Client: One methionine stands out on this target, in a helical stretch crowded with arginines. What might a binder make of it?

Consultant: Methionine offers a flexible, greasy surface, while arginines offer positive charge and long stems to pack against. Every structure and binding effect we discuss is inferred by computation, not observed.

Client: The target is an alkyl hydroperoxide reductase subunit C/thiol specific antioxidant domain-containing protein from Verrucomicrobiota: MRGQRRTLLGALRRRSGDRQPLRKLLPPLCGALAGACLLLSSARAIGGIPPRINPPITARDAFGREVVLNAPGYVTVVLSSSEKTQQATRRAAGALEHFQTTPGFRLIVLVDLHGSVAAWMPGYVSRRMQEDLRRETIRLQMLSGRDRSRPGWRPFVCAIPDFSGQTVRSLGWRADRGRLRATVYDRHGMELAKWNNLEPKEYSVVEALVDRALRREG

The starting design is a 91-residue minibinder: MSKKEEKLMQQLNSLYRSFRKFFNGGKDGFTKDKKIKKQFKKVKGSLKKVAKSRKSKKLEKLLEKLKKAYKNGDLDEFEDAIFDIYEAIQQ

The predicted pose of the binder on its target:
Amino acid sequence: MRGQRRTLLGALRRRSGDRQPLRKLLPPLCGALAGACLLLSSARAIGGIPPRINPPITARDAFGREVVLNAPGYVTVVLSSSEKTQQATRRAAGALEHFQTTPGFRLIVLVDLHGSVAAWMPGYVSRRMQEDLRRETIRLQMLSGRDRSRPGWRPFVCAIPDFSGQTVRSLGWRADRGRLRATVYDRHGMELAKWNNLEPKEYSVVEALVDRALRREG
Amino acid sequence: MSKKEEKLMQQLNSLYRSFRKFFNGGKDGFTKDKKIKKQFKKVKGSLKKVAKSRKSKKLEKLLEKLKKAYKNGDLDEFEDAIFDIYEAIQQ
Repeated sequence: MRGQRRTLLGALRRRSGDRQPLRKLLPPLCGALAGACLLLSSARAIGGIPPRINPPITARDAFGREVVLNAPGYVTVVLSSSEKTQQATRRAAGALEHFQTTPGFRLIVLVDLHGSVAAWMPGYVSRRMQEDLRRETIRLQMLSGRDRSRPGWRPFVCAIPDFSGQTVRSLGWRADRGRLRATVYDRHGMELAKWNNLEPKEYSVVEALVDRALRREG
Repeated sequence: MSKKEEKLMQQLNSLYRSFRKFFNGGKDGFTKDKKIKKQFKKVKGSLKKVAKSRKSKKLEKLLEKLKKAYKNGDLDEFEDAIFDIYEAIQQ
């Protein structure tokens, strides 16, 4: 069947399902967020004191551009994904879709390619990711409507091919391509939370954390 | 962008928002929806005018792609055509 592997991100979509919009996976849930935020805040304080050192964590995106994952000025969610976690990644990104048209929010998908045959063809992989990112940008622009399509505005859309697994390791994760990992940084580059295995029951916690972090920089 | 192009962009956004509920349902039938049919006709007319104004063979080809996808009831090709048109207008 010709054209079934049009892109790496497209290949990931095709393996776990059709070209379904990420938003249809989960609507946001407002009523339980306050409780989840309190539990997350108390349960996730590692060492009781926030990290004081914010060394920049950098990687190169699919266009070869340097990206700072914990860049100040943004609330950033980093999802670490692989071909084995495509559906989970789509569901998590879908739960965050409504933030992706908000200034100051960034969603970064880190694609763990370590041990994949795709890592043998990095130029091909990068070109496929570029095409997928272009289409995702268009999708987000259309979803935001015309009032957010003013000159100069573009949604942040970023995927990072991690061919060696070094970026995944620098974020403190062991090689485990069967789990969706996530971390959230605030506008100061501080890590607010980290998941070694982000499950659907935690999506509302991530949403509440992001929403609170976006509001604190008024 | 010209006024014609802005009108096309608005109509394309409206069409896509209506269309995506059928894409989420994963089924043919979007061509039977009266609202989508009306929105498709508006996009078709506006795209034709814009393609002529720009003297753009690319937009003419995309108009035919959109029409063919609608005739065939092809969800994936219809979505692709919408995205290609949206991108091409912004160039």

Each step makes substitutions in the incumbent, the best binder so far. Will p.Asp80Gln with p.Tyr86Glu let it engage the target more strongly?

Consultant: No, less strongly, by prediction. Helix 4 loses an acid at one position and swaps a ring for an acid at another. Neither design docks convincingly, so contacts cannot explain the drop.

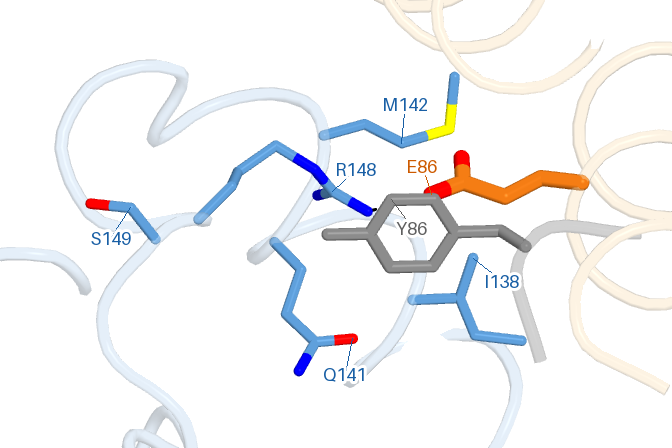
The binder's p.Tyr86Glu near target Ile138, Gln141 and Met142, with the old side chain gray, the new orange and target residues blue. Throughout, dashed lines are the polar contacts of just the one model drawn; a bond that most other predictions lack is treated as absent in the text.

Client: Would the binder bind better or worse after p.Glu6Ala and p.Asp84Glu?

Consultant: Worse, apparently, in the model. Helix 1 sheds a charge and an acid on helix 4 lengthens, but there is still no reliable placement to interpret.

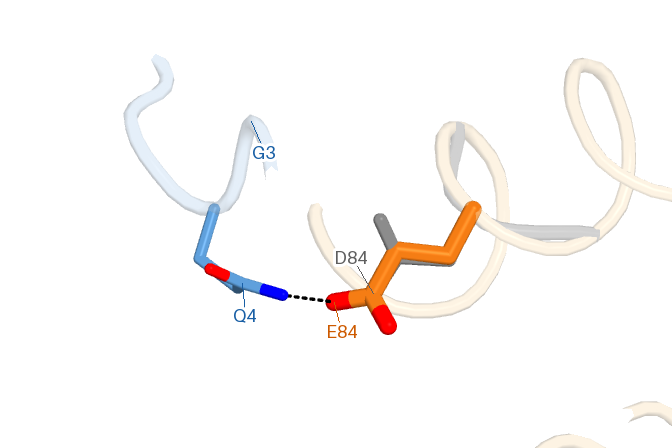
Binder p.Asp84Glu with target Gly3 and Gln4.

Client: How is the thermodynamic favourability of binding affected by p.Gln10Asn and p.Phe19Val?

Consultant: It is predicted to go up, making this the incumbent. The binder now adopts a credible pose, yet neither smaller side chain on helix 1 consistently touches the target. The benefit may be indirect, and neither substitution can take sole credit.

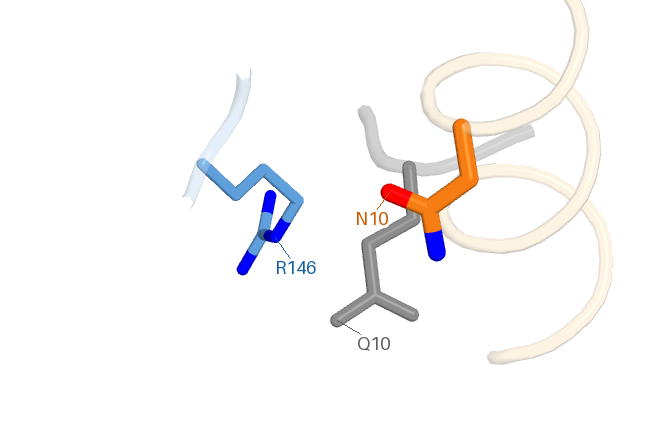
Binder p.Gln10Asn with target Arg146.

Client: Is the variant with p.Tyr16Trp, p.Phe23His and p.Tyr86Phe a stronger binder than the incumbent?

Consultant: No, about equivalent as computed, so the incumbent stays. Trp16 rests on target Arg139, Met142 and Leu143, as tyrosine does. Phe86 keeps target Ile138 and Met142 and adds Gln141, while His23 grazes target Arg5, where phenylalanine has no lasting partner. The pose moves: binder Asn13 and Arg17 gain hydrogen bonds to target Met142's backbone, but Asn24 loses its bond to target Glu97, Arg20 leaves target Leu143, and Lys65 nears the like-charged target Arg135. Gains and losses may cancel.

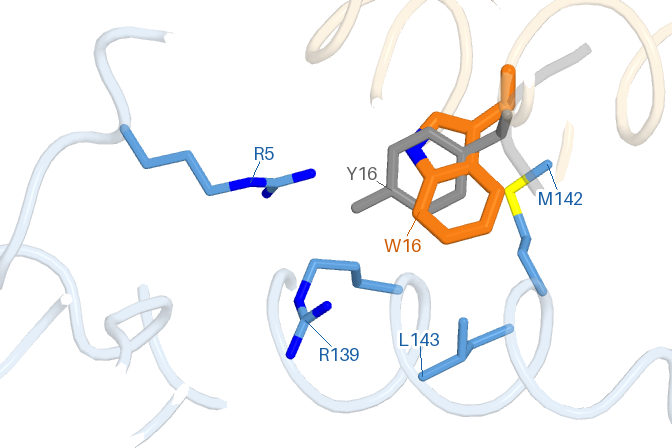
Binder p.Tyr16Trp with target Arg139, Met142 and Leu143.

Client: Will p.Asp80Trp let the binder engage the target more strongly?

Consultant: No, far less strongly, the prediction says. On helix 4, Asp80 makes a salt bridge and a backbone hydrogen bond with target Arg135. With tryptophan, no dependable pose remains. Lost charge, added bulk or both could be responsible.

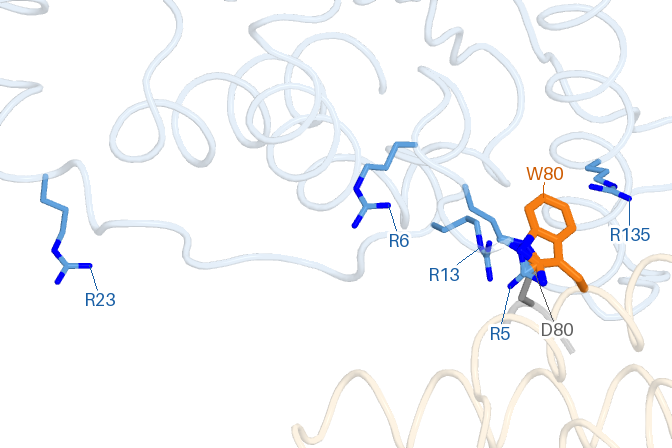
Binder p.Asp80Trp with target Arg135, Arg5 and Arg6.

Client: Better or worse binding after p.Glu77Arg and p.Phe83Tyr?

Consultant: Much worse, as modelled, and the docking becomes uncertain. Glu77 has no regular partner, while Phe83 lies against target Arg135, Arg139 and Met142. A hydroxyl may fit poorly there, or the new arginine may be repelled by this positive surface.

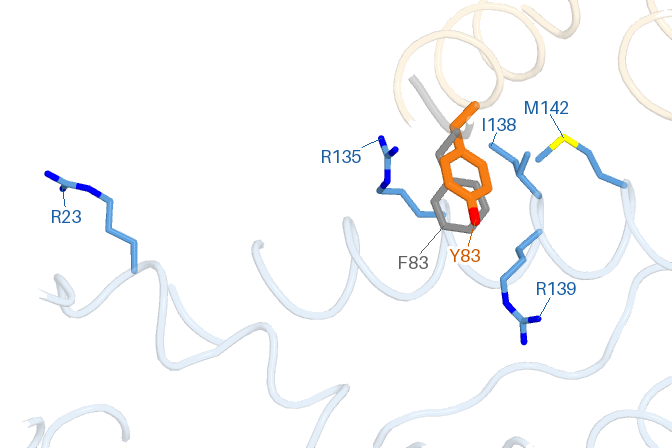
Binder p.Phe83Tyr with target Arg135, Ile138, Arg139 and Met142.

Client: What does p.Asn13Gly do to the favourability of binding?

Consultant: It goes up in the prediction, and we carry this forward. On helix 1, Asn13 brushes target Met142 and Gly145; glycine brushes only Met142. The binder shifts, and its Arg17 gains a hydrogen bond to that methionine's backbone. Removing the side chain plausibly lets the helix settle more snugly.

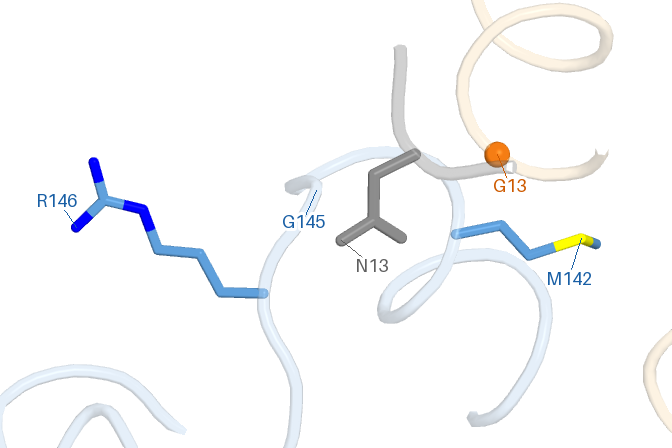
Binder p.Asn13Gly with target Met142, Gly145 and Arg146.

Client: Is the variant with p.Arg17Phe and p.Asn24Tyr stronger than the incumbent?

Consultant: No, predicted to be far weaker, with no trustworthy pose. Besides its backbone bond, Arg17 leans on target Leu143. Asn24 sits against target Gly94 and hydrogen-bonds to target Glu97. Phenylalanine cannot donate a hydrogen bond and tyrosine may be too large, though their effects are inseparable here.

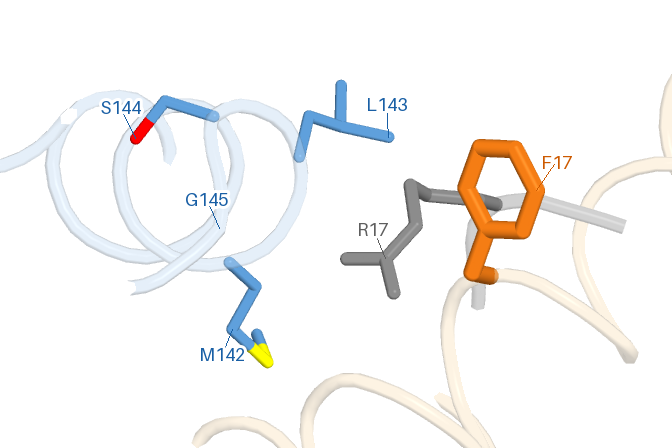
Binder p.Arg17Phe with target Met142 and Leu143.

Client: Will p.Asp80Ile, p.Phe83Lys and p.Glu87Asp together strengthen engagement?

Consultant: No, it is expected to weaken greatly, and the binder loses its defined position. In the incumbent, Asp80 and Glu87 both pair with target Arg135, and Glu87 and Phe83 contact target Ile138. Removing one acid, shortening another and putting a positive charge where a ring lies between arginines could each hurt.

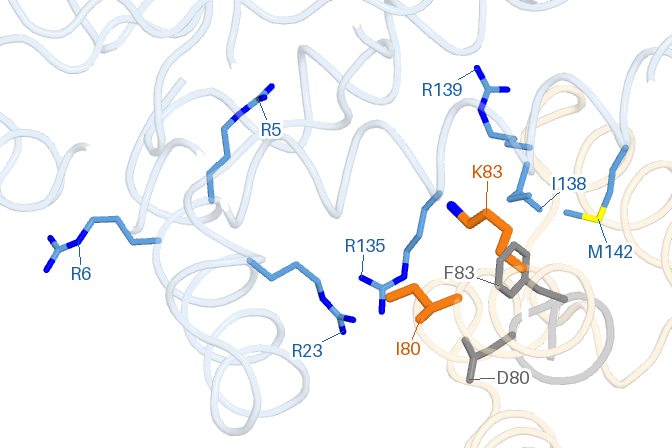
Binder p.Phe83Lys and p.Asp80Ile with target Arg135, Ile138, Arg139 and Met142.

Client: Would binding be better or worse with p.Arg17Glu and p.Gly26Val?

Consultant: Worse, the model suggests, though a shifted pose survives. Glu17 cannot donate arginine's hydrogen bond to target Met142's backbone and only skims target Leu143. Loop position 26 has no settled contact either way. Binder Tyr86 picks up target Gln141, but Asn24 loses its bond to target Glu97. The missing hydrogen bonds are a likely cost.

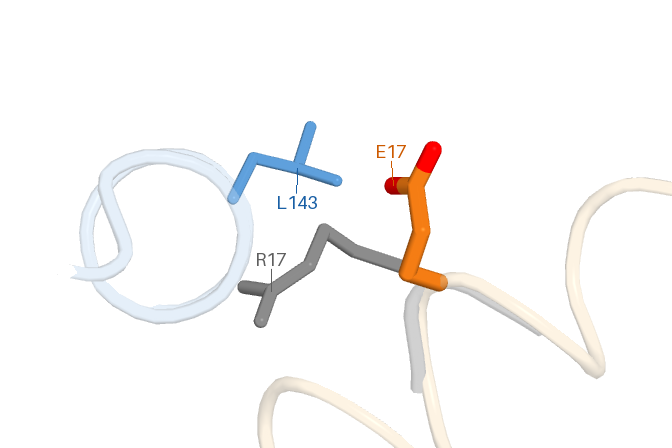
Binder p.Arg17Glu with target Leu143.

Client: How do p.Asp80Ile and p.Tyr86Pro affect the thermodynamics of binding?

Consultant: Computed favourability falls steeply, leaving no clear pose. Isoleucine cannot keep the salt bridge to target Arg135. Proline removes the ring covering target Ile138 and Met142, and may also kink helix 4.

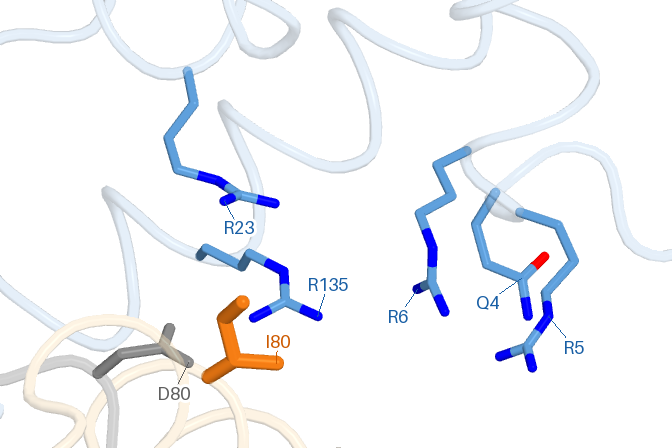
Binder p.Asp80Ile with target Arg135, Arg5 and Arg6.

Client: Do p.Tyr16Leu and p.Glu87Gln make a stronger binder than the incumbent?

Consultant: No, a far weaker one by prediction, without a reliable docking. Tyr16 hydrogen-bonds to target Arg139 and spreads over Arg139, Met142 and Leu143; leucine lacks both the hydroxyl and the broad face. Gln87 meanwhile lacks the charge to pair with target Arg135. Either loss could matter.

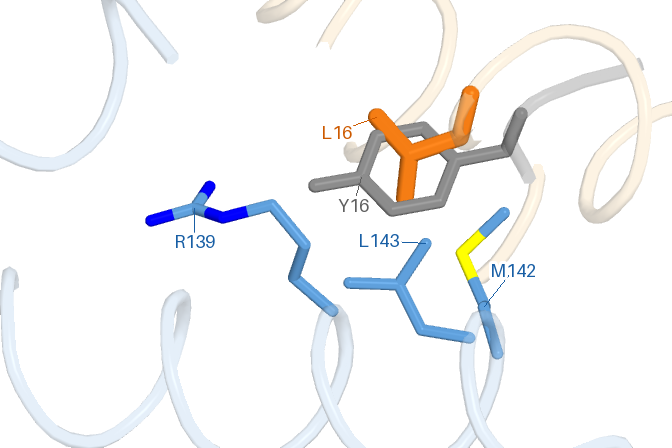
Binder p.Tyr16Leu with target Arg139, Met142 and Leu143.

Client: Will the binder engage more strongly with p.Ile82Thr, p.Phe83Trp and p.Asp84Leu?

Consultant: No, much less strongly as modelled, and its placement is unresolved. Ile82 only grazes target Met142, but Asp84 forms a salt bridge with target Arg135, which leucine cannot. Tryptophan may also overfill Phe83's place among target Arg135, Ile138, Arg139 and Met142.

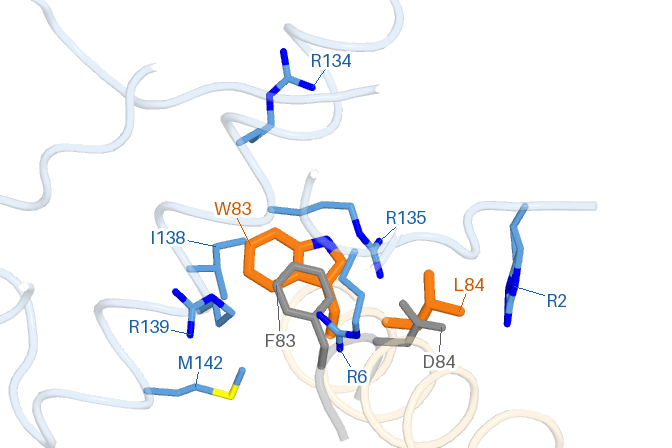
Binder p.Phe83Trp and p.Asp84Leu with target Arg135, Ile138, Arg139 and Met142.

Client: Would it bind better or worse after p.Tyr16Val and p.Asp80Ser?

Consultant: Far worse, according to the prediction, with no convincing pose. Valine probably cannot span tyrosine's patch around target Met142, and serine gives up the charge pairing with target Arg135. Serine is small, so bulk alone seems unlikely to explain the results at position 80, though position 16 confounds this.

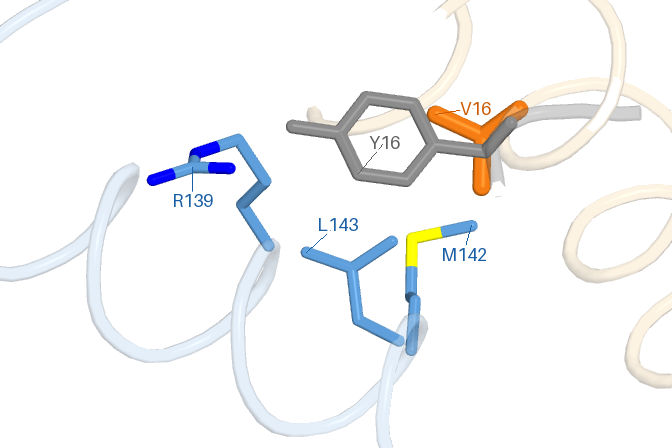
Binder p.Tyr16Val with target Arg139, Met142 and Leu143.

Client: How is favourability affected by p.Lys65Tyr, p.Asp80Ile and p.Tyr86Asp?

Consultant: It drops sharply in the calculation, and the pose is uncertain. Lys65 on helix 3 has no stable contact to lose. Likelier causes are the broken salt bridge to target Arg135 and a small acid replacing the ring on hydrophobic target Ile138 and Met142.

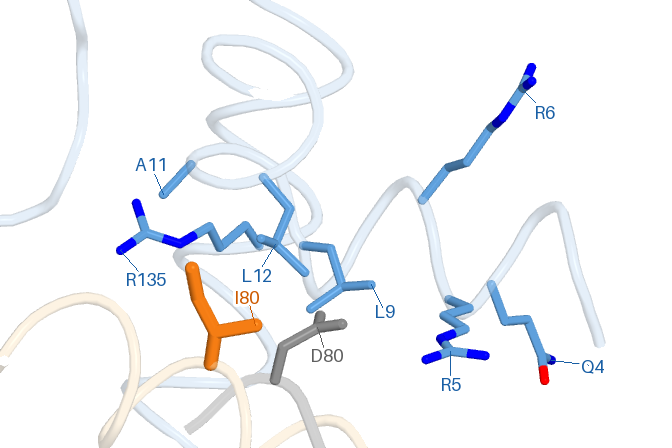
Binder p.Asp80Ile with target Arg135, Gln4 and Arg5.

Client: Is the variant with p.Asn24His, p.Tyr86Ile and p.Gln90Val stronger than the incumbent?

Consultant: No, it is expected to be much weaker and finds no firm position. Asn24's bond to target Glu97 is at stake, as are Gln90's light contacts with target Ile138 and Gln141. Ile86 is hydrophobic but may not replace a flat ring on target Ile138 and Met142. No single cause is isolated.

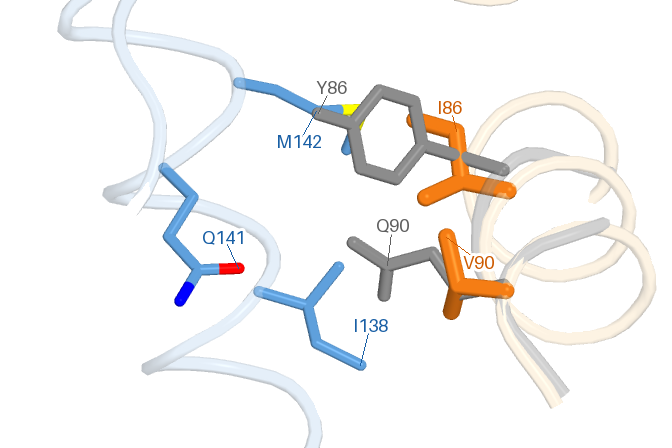
Binder p.Tyr86Ile and p.Gln90Val with target Ile138, Gln141 and Met142.

Client: Will p.Arg20Val, p.Asn24Lys and p.Ile82Leu let the binder engage more strongly?

Consultant: Yes, far more strongly by prediction, so this becomes the incumbent. Arg20 pairs with target Glu97 but sits near the like-charged target Arg139. Val20 keeps the packing on target Leu143 without that repulsion, while Lys24 takes over the salt bridge, replacing asparagine's hydrogen bond. Leu82, like isoleucine, just brushes target Met142. The pose shifts, bringing binder Glu6 into a salt bridge with target Arg148 and binder Met9 against the same arginine. Relocating the positive charge plausibly helps, but the credit belongs to the set.

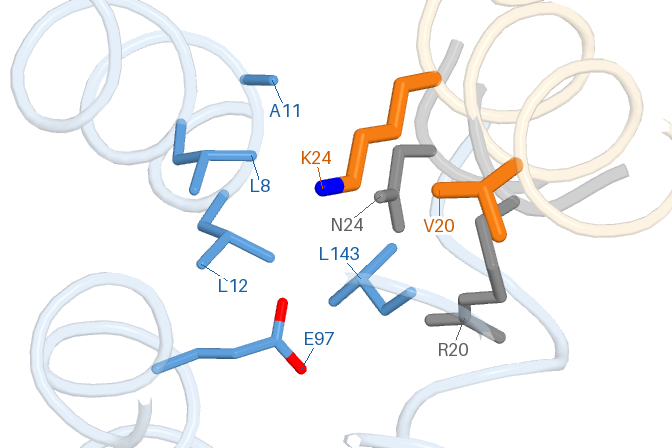
Binder p.Arg20Val and p.Asn24Lys with target Glu97 and Leu143.

Client: Would the binder bind better or worse after p.Gln90Asp?

Consultant: Much worse, as computed. Near the end of helix 4, Gln90 now hydrogen-bonds to target Gln141; the shorter aspartate loses this and scarcely reaches target Arg154. The binder moves: Glu6 and Met9 leave target Arg148, and Tyr86 leaves target Asp147. Binder Phe23 gains target Leu12, but Arg17 approaches the positive target Arg148. The glutamine seems to help hold the whole arrangement.

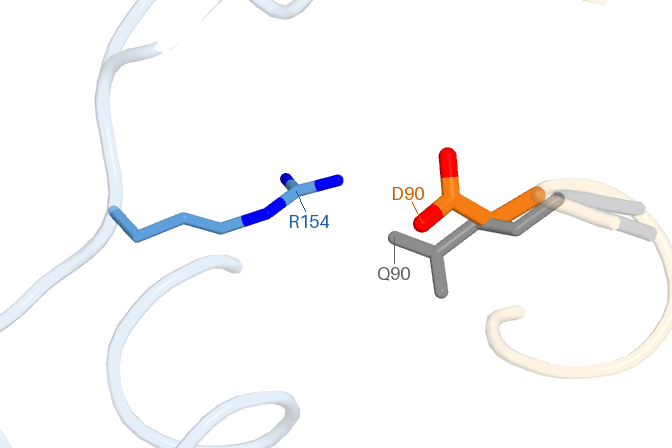
Binder p.Gln90Asp with target Arg154.

Client: Which design comes out best overall?

Consultant: The one carrying p.Gln10Asn, p.Asn13Gly, p.Phe19Val, p.Arg20Val, p.Asn24Lys and p.Ile82Leu. It has a confidently modelled interface and is predicted to bind far better than the start.

Its sequence is: MSKKEEKLMNQLGSLYRSVVKFFKGGKDGFTKDKKIKKQFKKVKGSLKKVAKSRKSKKLEKLLEKLKKAYKNGDLDEFEDALFDIYEAIQQ

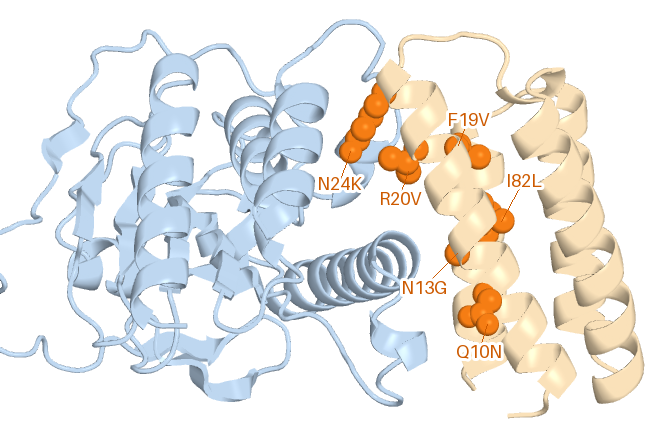
The final complex, with the target pale blue, the binder pale orange and side chains differing from the start as orange spheres.

Client: So what does this target want from a binder?

Consultant: The predictions favor aromatic rings from helices 1 and 4 around target Met142 and its neighbours Ile138, Arg139 and Leu143. Binder Tyr16, Phe83 and Tyr86 supply them, with Tyr86 also hydrogen-bonding to target Asp147 and Arg148. Other aromatics at 16 and 86 appear tolerated in one combination. Helix 1 does well with glycine at 13, arginine at 17 donating to the target backbone, and valine at 20 on target Leu143.

Around that core, they favor complementary polar partners. Binder Lys24 meets target Glu97, and binder Gln90 meets target Gln141. Binder Glu6, Asp28 and Glu87 pair with target Arg148, Arg19 and Arg134 respectively, while binder Met9 packs against target Arg148 and binder Phe23 against target Arg19 and Gln20. Asp80 is worth keeping too: every variant replacing it fares worse, although its salt bridge to target Arg135 appears only in earlier poses.

They disfavor aspartate at 90 and, less certainly because those substitutions come in groups, non-aromatic residues at 16 or 86, replacing Phe83 or Arg17, and positive charge facing the target's arginines.